# Designing a minibinder against NusB

The target is the bacterial transcription antitermination protein NusB.

Target sequence: MATTQKPSAKARRSAARLAAVQALYQLEQSGTPLDKVIAEFVHHRFGEEVEGEAMVEPDAPLFGDIVRGTRVRSEEVDALVTGALDSQFSLARLDLLLRCVMQAGAWELLANLHVPAPIVISEYVNVTRAFFGGKEPAMVNAVLDRIARERRPDEPRAG

Starting minibinder sequence: MKEKLKELIQKAIQDVVKLAKKGDKKELKKVLKKDFKEIKKELEKEGNPPLLEQVERNEKLLFKFPFFSEDGYQVIINIFSDLLR

All structures and binding effects described here are predicted by computation, not measured in a laboratory.

## Round 1: K to F at position 64, V to I at position 75

The binder's loop residue K64 only grazes target Q22, V50 and M55, while V75, in its fourth helix, rests on target Y25, Q26 and Q29. The double change gives a much better predicted binder and becomes the running best.

F64 settles against target L18, M55, A130 and F131, and I75 keeps Q26 and Q29. A ring probably suits that nonpolar patch better than a charged lysine, though neither change is tested alone.

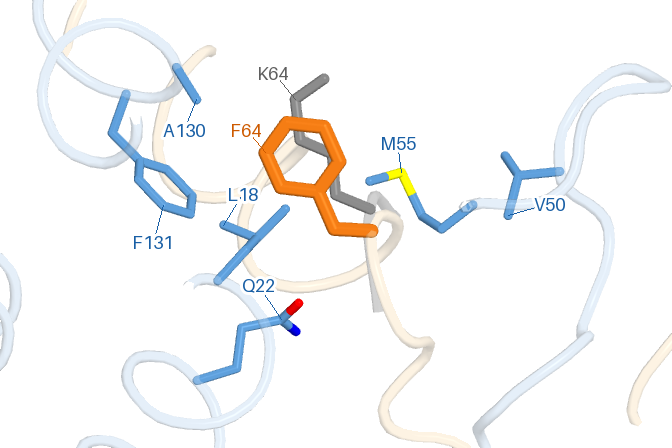
K to F at position 64 near target L18, M55, A130 and F131, with the old side chain gray, the new one orange and target residues blue. Each close-up shows one of several predicted models, with close polar atoms joined by dashes; some don't hold up in repeat predictions, and the text doesn't count them.

## Round 2: F to Y at position 65

In the binder's loop, F65 lies among target L18, A19, Q22, F41, R45, F46, M55 and P58. Tyrosine is expected to help, and it joins the running best.

Y65 keeps nearly all that packing and a backbone hydrogen bond with Q22. It also hydrogen-bonds to the backbone of target V56, the likely benefit of its hydroxyl.

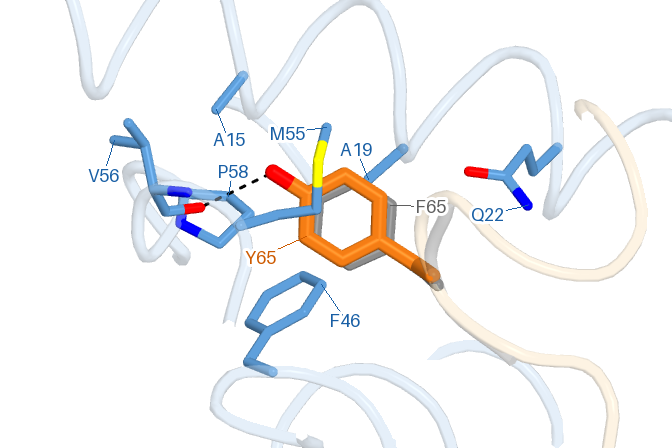
F to Y at position 65, with target A19, Q22, F46, M55, V56 and P58.

## Round 3: L to I at position 61

L61, in the binder's third helix, leans on target Y25 and makes a backbone hydrogen bond with Q22. Isoleucine yields a far poorer predicted binder, so leucine stays.

I61 retains both contacts and adds target L97 and F131, although binder F63 loses target V50. The contacts hardly explain the result; branching close to the backbone may fit this helix badly.

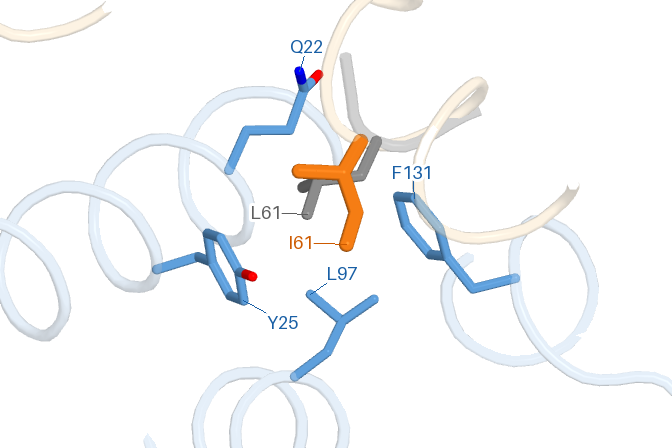
L to I at position 61, with target Q22, Y25, L97 and F131.

## Round 4: P to A at position 66

The binder's loop proline touches target E48 and has a backbone hydrogen bond with R45. Alanine is expected to hurt badly and is dropped.

A66 scarcely reaches R45, and neighboring F67 leaves target Q22. Proline's rigid ring may hold the loop in the shape these contacts need.

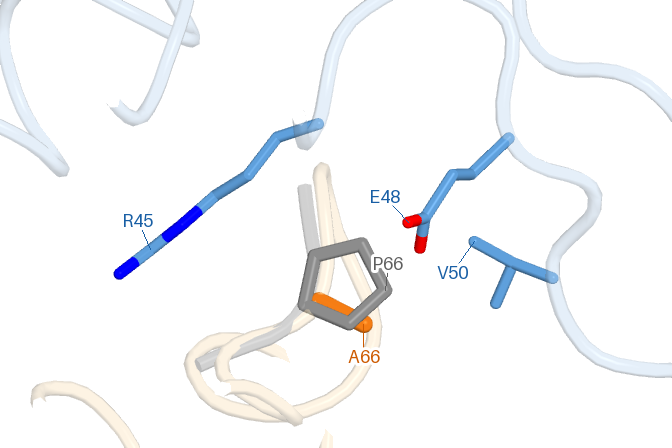
P to A at position 66, with target R45, E48 and V50.

## Round 5: K to P at position 29, F to M at position 64

K29, in the binder's second helix, forms a salt bridge with target E48 and a hydrogen bond to the E49 backbone. F64 covers target L18, M55, A130 and F131. This variant is a much poorer predicted binder and is discarded.

P29 makes no lasting contact, and M64 holds only L18 and F131. Proline may disturb the helix, and methionine may cover the patch less well; either could be responsible.

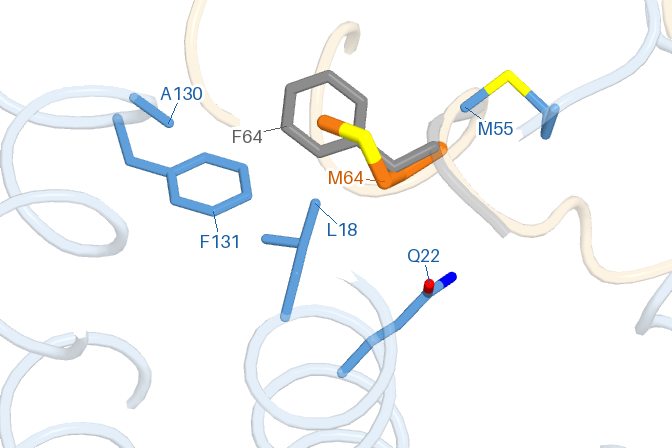
F to M at position 64, with target L18, M55, A130 and F131.

## Round 6: I to T at position 75, I to M at position 79

On the binder's fourth helix, I75 meets target Q26 and Q29, while I79 brushes Y25. Together the changes are expected to hurt, and both isoleucines remain.

T75 keeps those partners, and both new residues press against Y25. Elsewhere, binder R57, F63 and P66 lose packing, which may outweigh the gain. The two changes' effects cannot be separated.

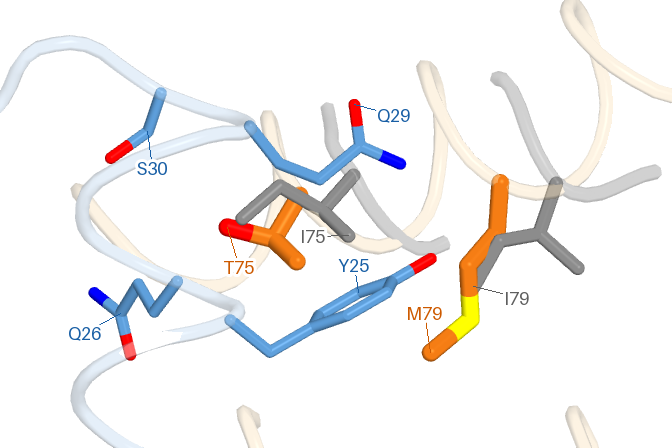
I to T at position 75 and I to M at position 79, with target Y25, Q26 and Q29.

## Round 7: K to L at position 29, S to R at position 69

Binder K29 engages target E48 and E49, and S69, in the loop, hydrogen-bonds to target E40. The result is a poorer predicted binder, leaving the running best unchanged.

L29 only skims target V50, and R69 forms no salt bridge with E40 despite its opposite charge. Lost polar contacts at either site could account for the decline.

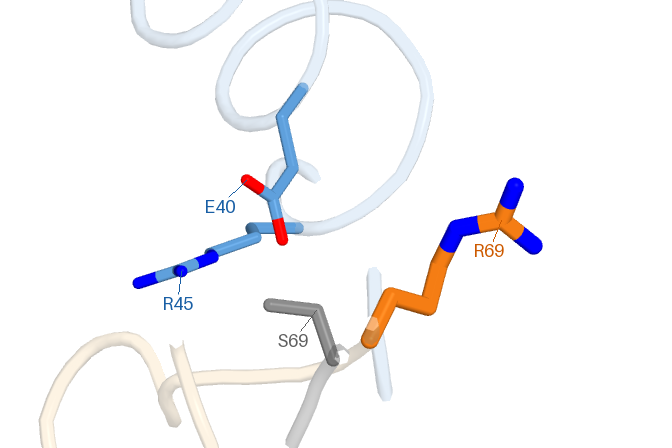
S to R at position 69, with target E40 and R45.

## Round 8: L to F at position 61, F to P at position 64

Binder L61 contacts target Q22 and Y25, near where F64 sits on the nonpolar patch. The pair is expected to hurt greatly and is not kept.

F61 extends to target L97 and F131, but P64 makes only glancing contact with L18, Q22 and M55. Uncovering the patch is a plausible cause, though the bulkier residue at 61 may contribute.

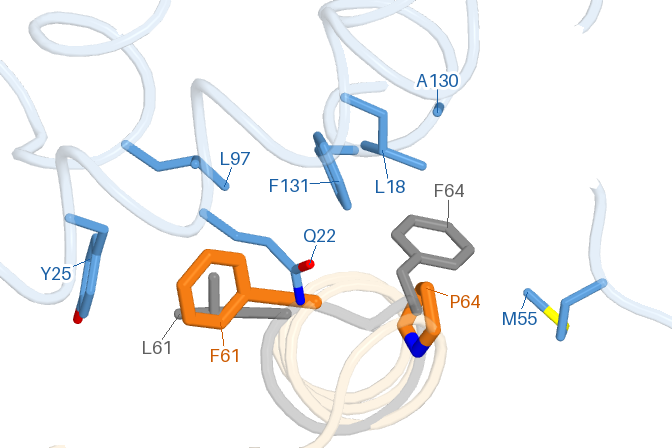
L to F at position 61 and F to P at position 64, with target L18, Y25, M55, L97 and F131.

## Round 9: K to E at position 29

Binder K29 still pairs with target E48 and the E49 backbone. Reversing its charge produces a better predicted binder, the new running best.

E29 lies against target V50 and E51 and hydrogen-bonds to the E51 backbone, while binder K33 gains a salt bridge with E51. This new arrangement apparently outweighs both the lost bridge and the like charges of E29 and E51.

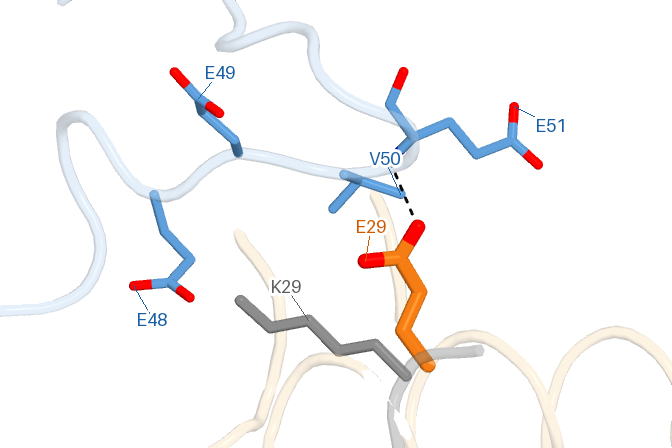
K to E at position 29, with target E48, E49, V50 and E51.

## Round 10: I to S at position 79

In the running best, I79 of the fourth helix now rests on target Y25. With serine, the design is a far poorer predicted binder, so isoleucine is retained.

S79 has no stable contact with the target. It is probably too short and polar to cover the tyrosine ring.

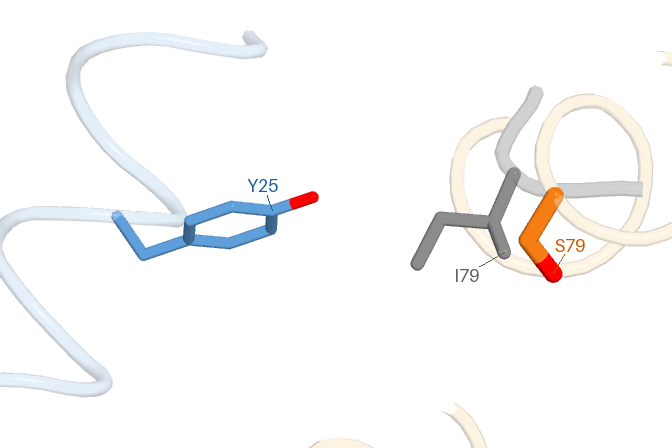
I to S at position 79, with target Y25.

## Round 11: Y to F at position 65

Binder Y65 occupies the pocket around target A19, F46 and M55 and bonds to the V56 backbone. Returning to phenylalanine is expected to hurt considerably, and tyrosine stays.

F65 preserves the packing and even adds target F41, but has no hydroxyl for V56. As in round 2, that hydrogen bond seems to matter.

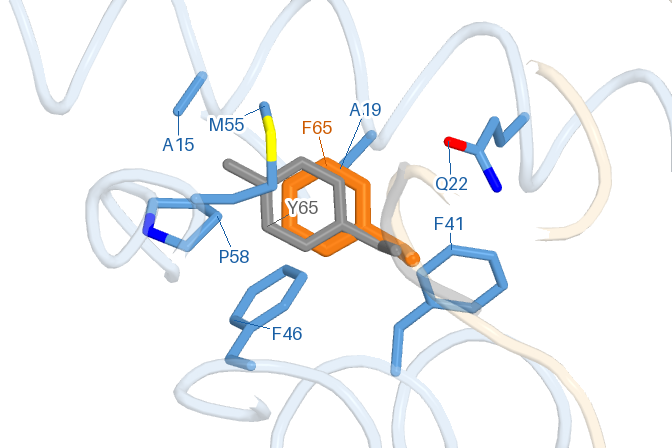
Y to F at position 65, with target A19, Q22, F41, F46, M55 and P58.

## Round 12: Y to F at position 65, Q to E at position 74

Binder Y65 again starts out bonded to target V56, while Q74, in the fourth helix, has no regular target partner. The combination is a much poorer predicted binder and is set aside.

E74 also stays clear of the target, and F65 again lacks the V56 bond. Given round 11, the missing hydroxyl could suffice as an explanation.

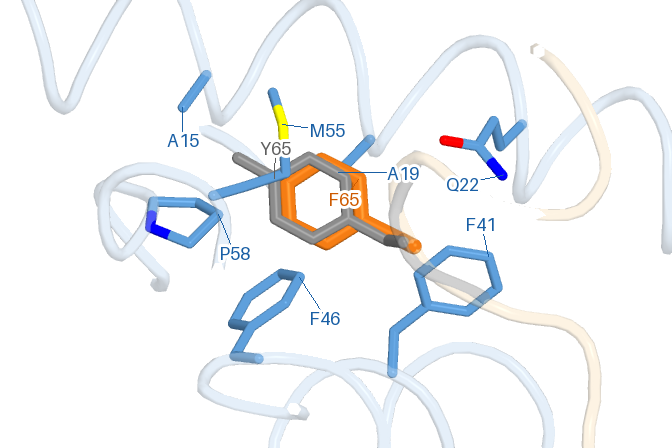
Y to F at position 65, with target A15, A19, F41, F46 and M55.

## Round 13: S to A at position 69

The binder's loop serine sits against target E40 and hydrogen-bonds to it. A large loss in predicted binding follows, so S69 remains.

A69 hardly meets E40, and the bridge between binder K33 and target E51 disappears. A small hydrogen-bond donor seems to suit this spot, consistent with round 7.

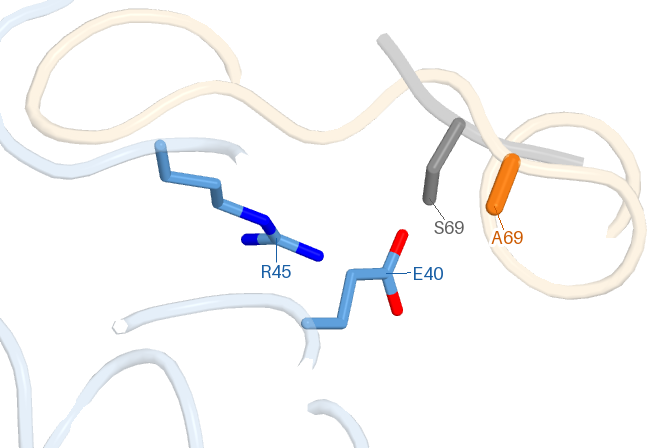
S to A at position 69, with target E40 and R45.

## Round 14: F to W at position 64, D to E at position 71

Binder F64 spans the nonpolar patch, and D71, in the fourth helix, hydrogen-bonds to target Q26, S30 and T32. Enlarging both is expected to hurt substantially, and neither change is adopted.

W64 keeps target L18 and M55 but loses A130 and F131. E71 trades its hydrogen bonds for a salt bridge with target K36. Either side chain may be too large for its site.

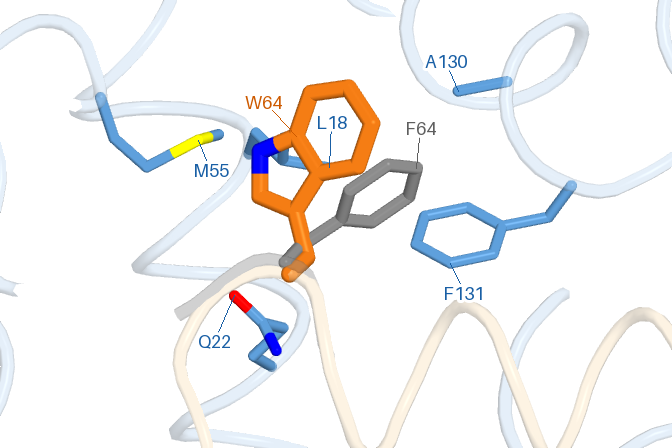
F to W at position 64, with target L18, M55, A130 and F131.

## Round 15: F to N at position 68

F68, in the binder's loop, makes no consistent contact with the target. Asparagine gives a far poorer predicted binder and is not carried forward.

N68 touches target H44 and hydrogen-bonds to its backbone, but binder F67 loses target Q22 and I79 loses Y25. The phenylalanine may support the binder's own structure, positioning other residues.

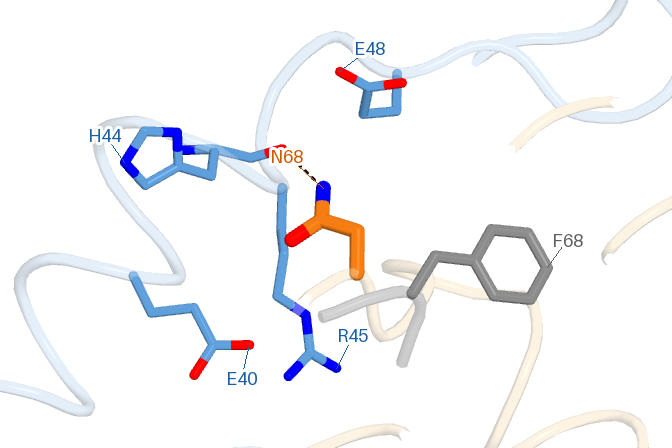
F to N at position 68, with target E40, H44 and R45.

## The final design

The best design comes from round 9 and is a far better predicted binder than the start, with a confidently modelled interface. It carries K to E at position 29, K to F at position 64, F to Y at position 65 and V to I at position 75.

Final sequence: MKEKLKELIQKAIQDVVKLAKKGDKKELEKVLKKDFKEIKKELEKEGNPPLLEQVERNEKLLFFYPFFSEDGYQIIINIFSDLLR

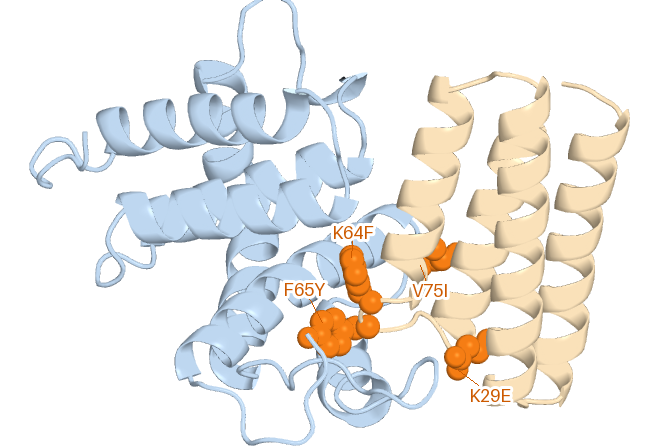
The final complex, with the target pale blue, the binder pale orange and side chains that differ from the start as orange spheres.

## What NusB wants from a binder

The predictions favor an interface centered on the binder's loop. F64 covers target L18, M55, A130 and F131, though it is only ever changed alongside other residues. Y65 fills the adjoining pocket and bonds to the V56 backbone. Proline is preferred at 66, serine at 69 facing target E40, and phenylalanine at 68 despite its lack of steady target contact.

On the helices, the models favor L61 and I79 against target Y25, and E29 with K33 beside target E51. The best design also keeps I75 on target Q26 and Q29, the short D71 near Q26, S30 and T32, and R57 bridging to D95.

The predictions argue against removing the hydroxyl at 65 or 69, putting alanine at 66 or isoleucine at 61, and using small polar residues at 68 or 79. Extra contacts are not enough when they come at the expense of the loop's existing fit.